The target is the YopX protein, with the sequence: MREILFKAKRTDNGEWVEGYHAFIDGVHYIYTGKSRSGGLYVVAERFDVDPSTLCQYTGLTDKNGKKIWENDIIGFLDVRQYDNGYAEHYCIGQVVWDEETVSFQVTERLSCESYEALDGECEVIGNIFDNPELLGGGTDDPD

The starting nanobody, numbered sequentially rather than by an antibody scheme, is: EVQLVESGGGVVQPGGSLRLSCVASRIDFSSAIMAWYRQTPGNQRDWLATITTEGSEVYADSVKGRFTVSRDNAKNTVYLQMNSLRPEDTALYYCRDLVTDYWGQGTLVTVSS

Predicted complex (target, then binder):
Amino acid sequence: MREILFKAKRTDNGEWVEGYHAFIDGVHYIYTGKSRSGGLYVVAERFDVDPSTLCQYTGLTDKNGKKIWENDIIGFLDVRQYDNGYAEHYCIGQVVWDEETVSFQVTERLSCESYEALDGECEVIGNIFDNPELLGGGTDDPD
Amino acid sequence: EVQLVESGGGVVQPGGSLRLSCVASRIDFSSAIMAWYRQTPGNQRDWLATITTEGSEVYADSVKGRFTVSRDNAKNTVYLQMNSLRPEDTALYYCRDLVTDYWGQGTLVTVSS
Repeated sequence: MREILFKAKRTDNGEWVEGYHAFIDGVHYIYTGKSRSGGLYVVAERFDVDPSTLCQYTGLTDKNGKKIWENDIIGFLDVRQYDNGYAEHYCIGQVVWDEETVSFQVTERLSCESYEALDGECEVIGNIFDNPELLGGGTDDPD
Repeated sequence: EVQLVESGGGVVQPGGSLRLSCVASRIDFSSAIMAWYRQTPGNQRDWLATITTEGSEVYADSVKGRFTVSRDNAKNTVYLQMNSLRPEDTALYYCRDLVTDYWGQGTLVTVSS
């Protein structure tokens, strides 16, 4: 059974926490699935999280067994067939939810094309929150 | 702006070895994903190898087992060690920063007797 998981950064220390998302009375939480005992009562462990960092688990793992999350940045090979051979291109892309295919897809950094790169041969190399430099390290002003 | 300078190209006999270097400036090199390409006249640039920030190496089929990419973050340098060179390896060799999409000027490798 594929587990429905989220991760997000805790508001108190900025560290990632993984688990189950809830929105309660205006606050976003991740519940870890663990409990804490306080004498006679058991309390579900949870953390306040920054909703702008909320990422859904794709249900897939990379070539090293690492979970692939929404907004991860992955490296992958794009192999294209031609009449007389093939060409290999190493690409870097962001994992996004694609409304047209109703699936997680990879948008390559230098183009808007979607790729089927979530095949177990890709490698997670970062994410847009921890590794903003991977979106363009020499970022200039637009235009 | 990012500047990439390749060196180490030259003339070598078939079966020989050559080590290319690419020195990067004005970048956070430890966060760079560096790649090597080559180009023959009239053709597109061919991807050869990539080395990630964490040191993972990926190779094109045509060079796997003969070429080795490596990096030295202290020197802002990526290397391409080319062994068992063949005449078809004759090309202009480029390094590229995949994150910023900057290219070097290239260094010429000629494999001939």

All structures are predicted, and every effect comes from comparing computed interfaces rather than from measurement.

The first mutant carries Ser56Asp and Val58Asp in CDR2, where Ser56 hydrogen-bonds to target Glu123 and Val58 rests against target Leu77 and Tyr90. Predicted binding is much weaker, and the model cannot place the binder reliably. Asp56 may repel the glutamate and Asp58 may bury a charge in a hydrophobic patch, but the two effects cannot be separated.

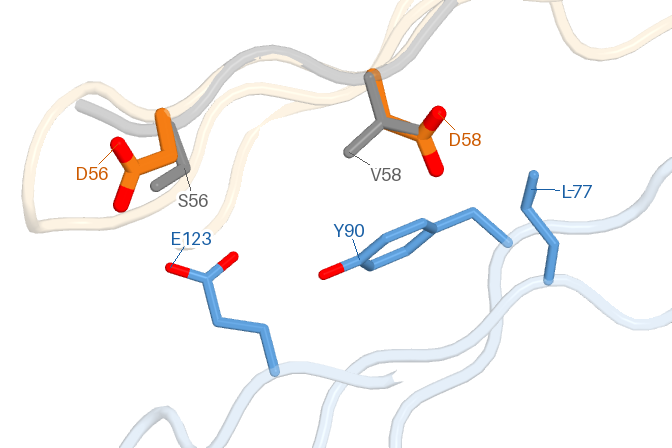
Ser56Asp and Val58Asp on the earlier pose, with old side chains gray, new ones orange, and target Leu77, Tyr90 and Glu123 blue. The close-ups each come from a single predicted structure, whose polar contacts are dashed; the text goes by what most predictions agree on, which may be fewer bonds.

Thr50Asp and Ser56Gly replace the CDR2 residues that contact target Tyr90 and Glu123, respectively. The pair is expected to reduce affinity, and no dependable binding mode emerges. Plausible causes are a charge against the aromatic ring and the loss of the serine's hydrogen-bonding hydroxyl.

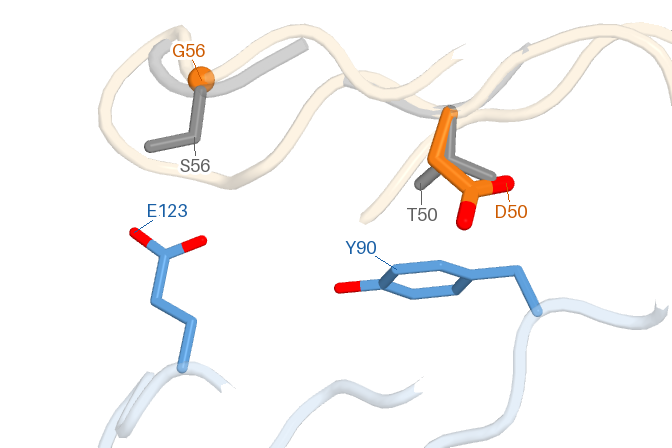
Thr50Asp and Ser56Gly on the earlier pose, with target Tyr90 and Glu123.

Ile33Asn puts a polar amide in CDR1, where the isoleucine lies against target Leu134. The change is predicted to be neutral and is not kept. The binder docks differently, with Asn33 touching target Val27 and hydrogen-bonding to target Asp48, so the result does not show that asparagine suits the original site.

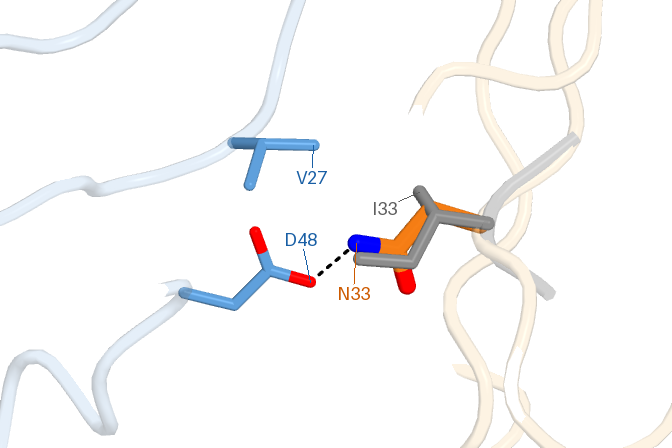
Ile33Asn with target Val27 and Asp48, the old binder superposed on the mutant's pose.

In CDR3, Val99Thr is combined with Thr100Asn. Val99 contacts target Leu134 and forms a backbone hydrogen bond to target Arg109, whereas Thr100 has no consistent partner. By the model, this mutant is less likely to bind, and its placement is uncertain. Threonine resembles valine in shape, so added polarity beside the leucine may be the cost, although Asn100 could contribute.

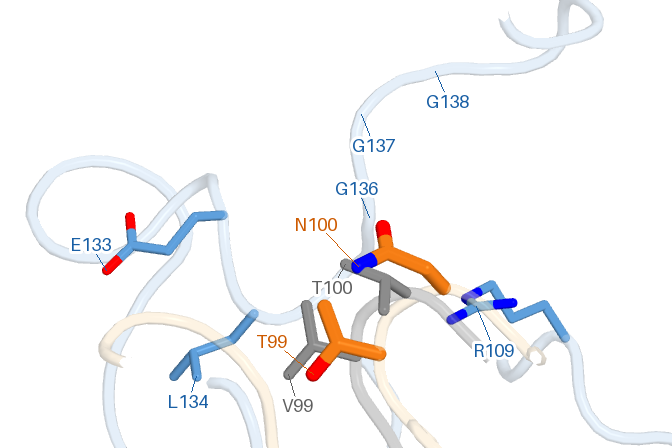
Val99Thr and Thr100Asn with target Arg109, Glu133 and Leu134.

Ser31Arg alters a CDR1 residue that grazes target Glu133 and Leu134, while Thr50Phe enlarges the side chain facing target Tyr90. The result is expected to be a weaker binder. Its contacts cannot be assigned with confidence, but a phenyl ring may be too large for the threonine's place.

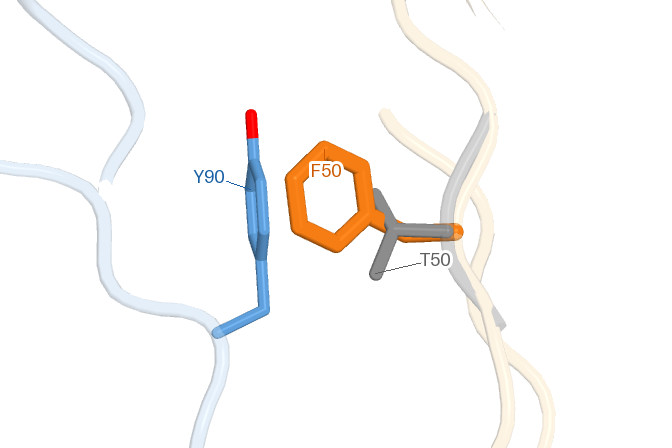
Thr50Phe on the earlier pose, with target Tyr90.

Thr52Phe and Ser56Tyr bring two aromatic rings into CDR2. Thr52 lightly touches target Tyr90, Glu123 and Ile125, and Ser56 bonds to the same glutamate. The combination is predicted to be strongly deleterious and yields no well-defined complex. The rings probably crowd this surface while removing the serine's hydrogen bond.

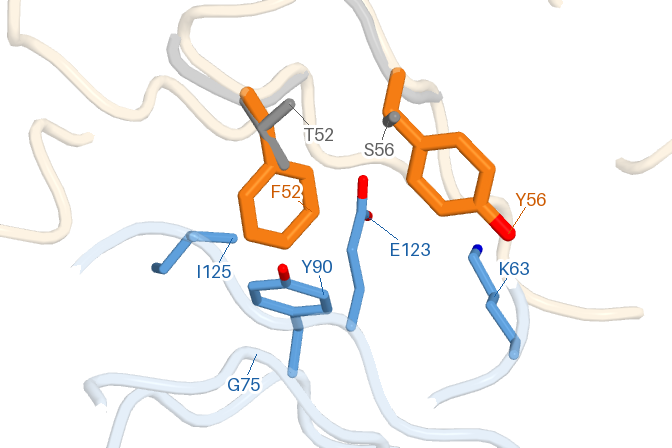
Thr52Phe and Ser56Tyr on the earlier pose, with target Lys63, Tyr90, Glu123 and Ile125.

Asp101Gln, also made in the starting sequence, changes a CDR3 residue that only brushes target Arg109 and Leu110. It is expected to enhance affinity, and this mutant becomes the working design. Gln101 settles against target Leu110, probably because a longer, uncharged side chain suits a leucine neighbor better than a short carboxylate does. The gain comes despite the loss of two modelled hydrogen bonds, from binder Asp61 to target Tyr86 and from the binder's Leu98 backbone to target Arg109.

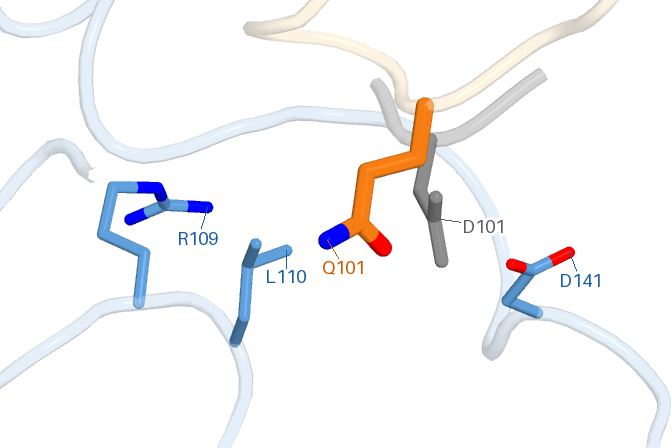
Asp101Gln with target Arg109, Leu110 and Asp141.

Ser31Lys and Val99Ile are made in the working design, in which Ser31 contacts target Glu133 and Val99 contacts target Leu134. Predicted binding is stronger, and both changes are carried forward. Ile99 keeps the leucine contact, Lys31 only skims the glutamate, and binder Asp61 regains its bond to target Tyr86. The extra carbon of isoleucine may improve packing, and lysine may add a loose electrostatic attraction, but neither can be credited alone.

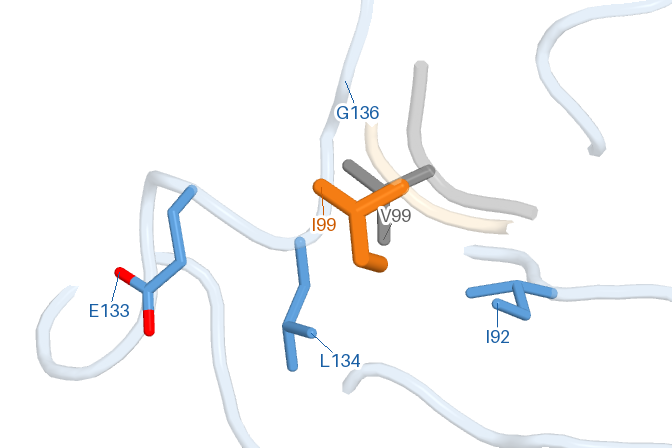
Val99Ile with target Ile92, Glu133, Leu134 and Gly136.

Leu98Trp replaces the CDR3 leucine that leans on target Tyr90. The model finds this mutant far less likely to bind and gives it no reliable orientation. The rigid indole probably overfills a space that accommodates leucine.

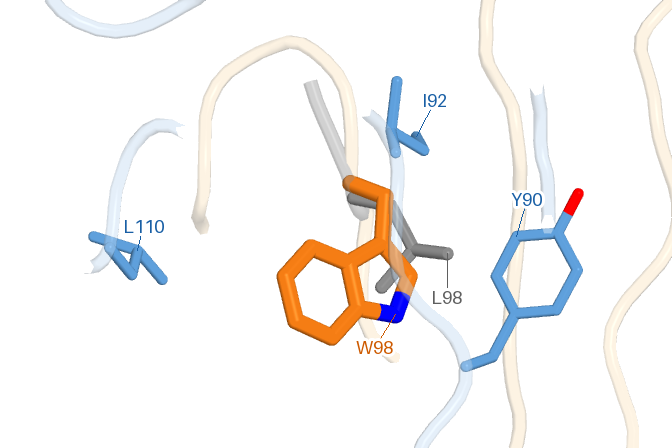
Leu98Trp on the earlier pose, with target Tyr90, Ile92 and Leu110.

Thr50Tyr is a single change at the CDR2 contact with target Tyr90. It is expected to reduce affinity sharply. The binder shifts to another pose, in which Tyr50 meets target Leu134 instead. This suggests that the original arrangement has no room for a ring here, in agreement with the earlier mutant containing Phe50.

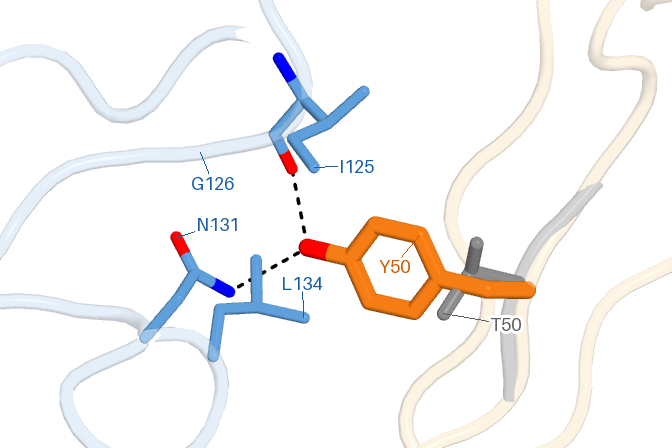
Thr50Tyr with target Ile125, Asn131 and Leu134, the old binder superposed on the mutant's pose.

Ile33Leu is paired with Thr50Met. In the working design, Ile33 makes marginal contact with target Ile92, Ile125 and Leu134, and Thr50 sits against target Tyr90. A much weaker binder is expected, and no trustworthy structure results. Both new residues are hydrophobic, so shape may be the problem: each gives up a branch next to the backbone, and methionine adds length.

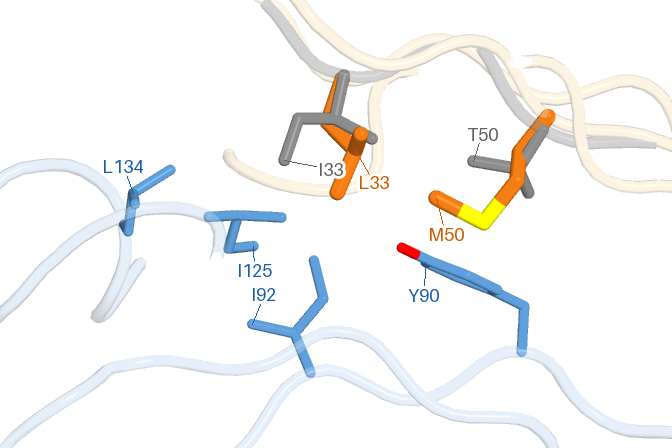
Ile33Leu and Thr50Met on the earlier pose, with target Tyr90, Ile92, Ile125 and Leu134.

Ile99Tyr introduces an aromatic side chain where CDR3 meets target Leu134. This change is predicted to be highly deleterious, leaving the binding mode unresolved. A site that accepts valine and isoleucine is probably too tight for tyrosine.

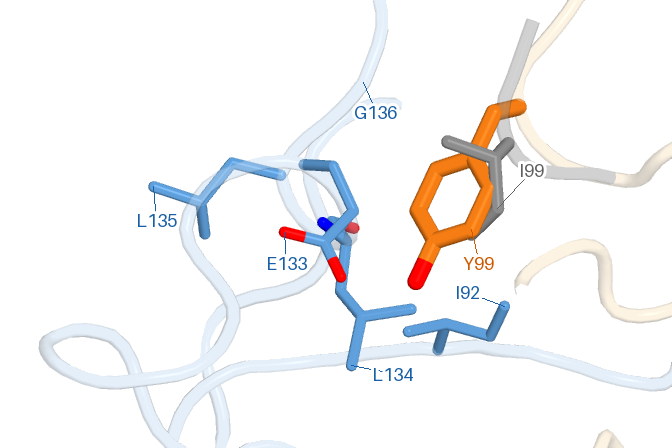
Ile99Tyr on the earlier pose, with target Ile92, Glu133 and Leu134.

Ile33Ala shortens the side chain bordering target Ile92, Ile125 and Leu134, and Ile99Phe enlarges the one resting on that leucine. Predicted binding is far weaker, with no convincing placement. Phenylalanine lacks tyrosine's hydroxyl, so the result fits a size limit at position 99, though a gap left by Ala33 could also matter.

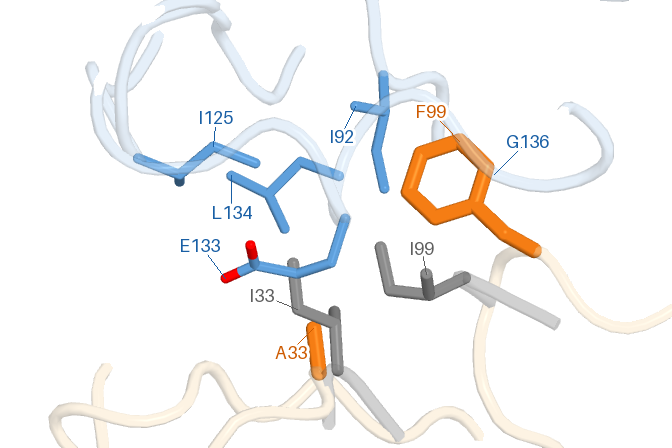
Ile33Ala and Ile99Phe on the earlier pose, with target Ile92, Ile125 and Leu134.

Leu98Ile and Ile99Ser alter adjacent CDR3 residues that contact target Tyr90 and Leu134, respectively. Binding is much less likely by the model, which does not settle on a pose. Serine probably gives up hydrophobic contact with the leucine, and the shifted branch of Ile98 may fit the tyrosine less well.

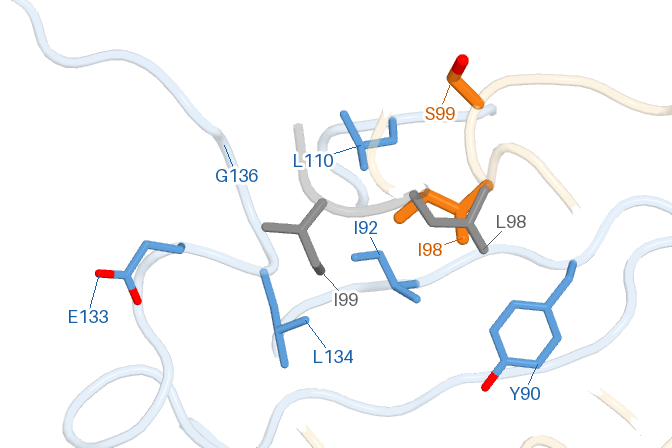
Leu98Ile and Ile99Ser with target Tyr90, Ile92, Leu110 and Leu134.

Lys31Tyr and Thr50Phe replace a glancing contact with target Glu133 and a closer one with target Tyr90. Together they are expected to reduce affinity greatly, and the complex is poorly defined. Bulk at position 50 is again a likely cause, given the result for Thr50Tyr alone, while the effect of Tyr31 remains unknown.

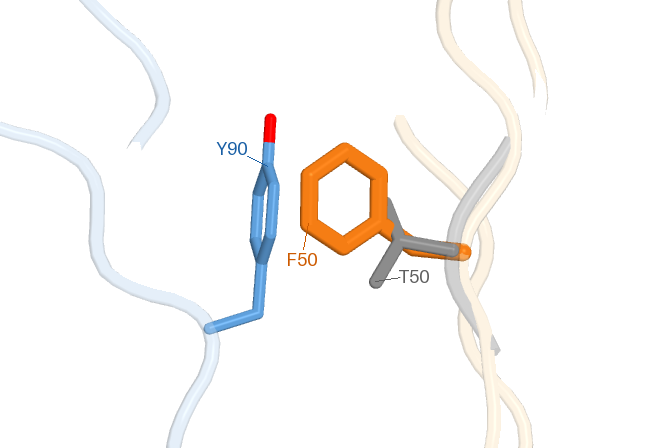
Thr50Phe overlaid on the earlier pose beside target Tyr90.

Thr50Ser and Leu98Ile are chemically conservative changes to two residues that both touch target Tyr90. The mutant is expected to be a far weaker binder, and its contacts are uncertain. Packing around the tyrosine may be sensitive even to a lost or relocated methyl group. Leu98Ile also occurs in an earlier mutant with a large predicted loss, so Ser50 need not be responsible.

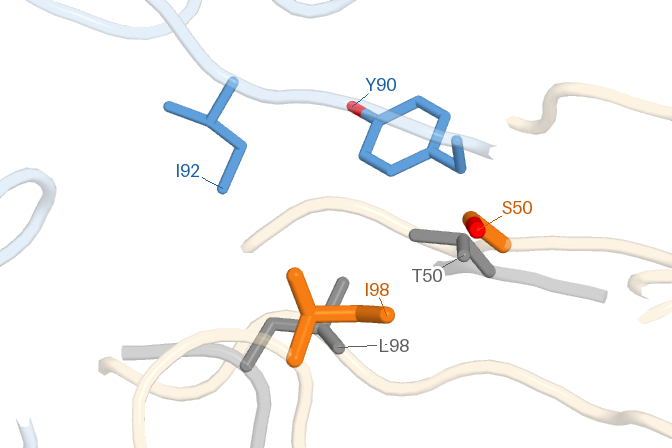
Thr50Ser and Leu98Ile with target Tyr90 and Ile92.

Thr53Ser removes a methyl group from a CDR2 residue with no persistent target contact. The change is predicted to be beneficial and joins the working design. Ser53 has no steady partner on the target either, so the contacts do not explain the gain.

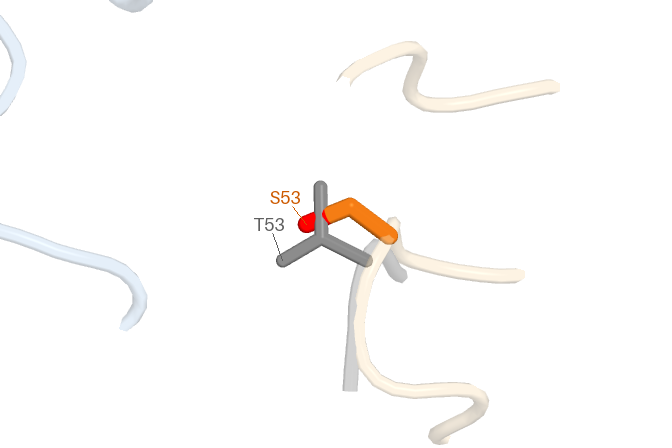
Thr53Ser, with no target residue near enough to be drawn.

The best design combines Ser31Lys, Thr53Ser, Val99Ile and Asp101Gln. Its interface is modelled with confidence, and its predicted binding is much stronger than that of the starting nanobody. Its sequence is: EVQLVESGGGVVQPGGSLRLSCVASRIDFSKAIMAWYRQTPGNQRDWLATITSEGSEVYADSVKGRFTVSRDNAKNTVYLQMNSLRPEDTALYYCRDLITQYWGQGTLVTVSS

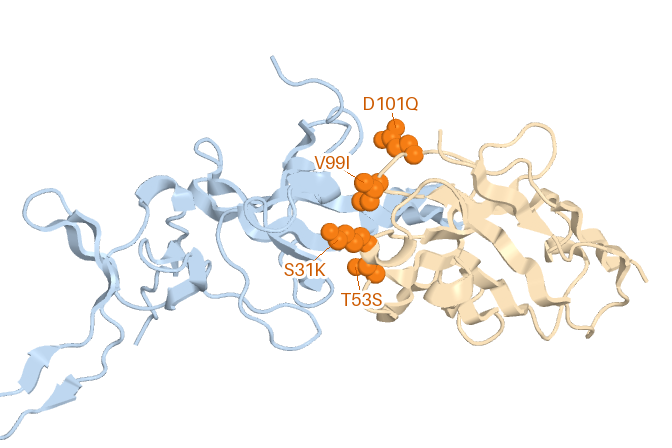
The final complex, with the target pale blue, the binder pale orange and the changed side chains as orange spheres.

The predictions favor a closely fitted, largely hydrophobic surface around target Tyr90, formed by binder Trp47, Thr50, Val58 and Leu98. Trp47 and Val58 also cover target Leu77. At target Leu134, the favored partners are the branched aliphatic side chains of binder Ile33 and Ile99, and beside target Leu110, a neutral glutamine at binder position 101 is preferred to aspartate.

Hydrogen bonds complete the modelled interface. Binder Ser56 bonds to target Glu123, and the backbones of Leu98 and Ile99 bond to target Arg109. Binder Asp61 bonds to target Tyr86 and, through the backbone, to target Glu88 despite their like charges. The framework residues Trp47 and Asp61 are never varied, so their roles rest on contacts alone. Binder Lys31 and Ser53 belong to the favored sequence but have little or no direct contact.

The predictions argue most clearly against large aromatic residues at binder positions 50, 98 and 99, where single changes isolate the effect. Paired changes suggest also avoiding acidic residues at 50, 56 and 58, small polar residues at 99, isoleucine at 98 and the loss of Ser56. Overall, the model favors preserving the existing fit around target Tyr90 and making modest changes around it.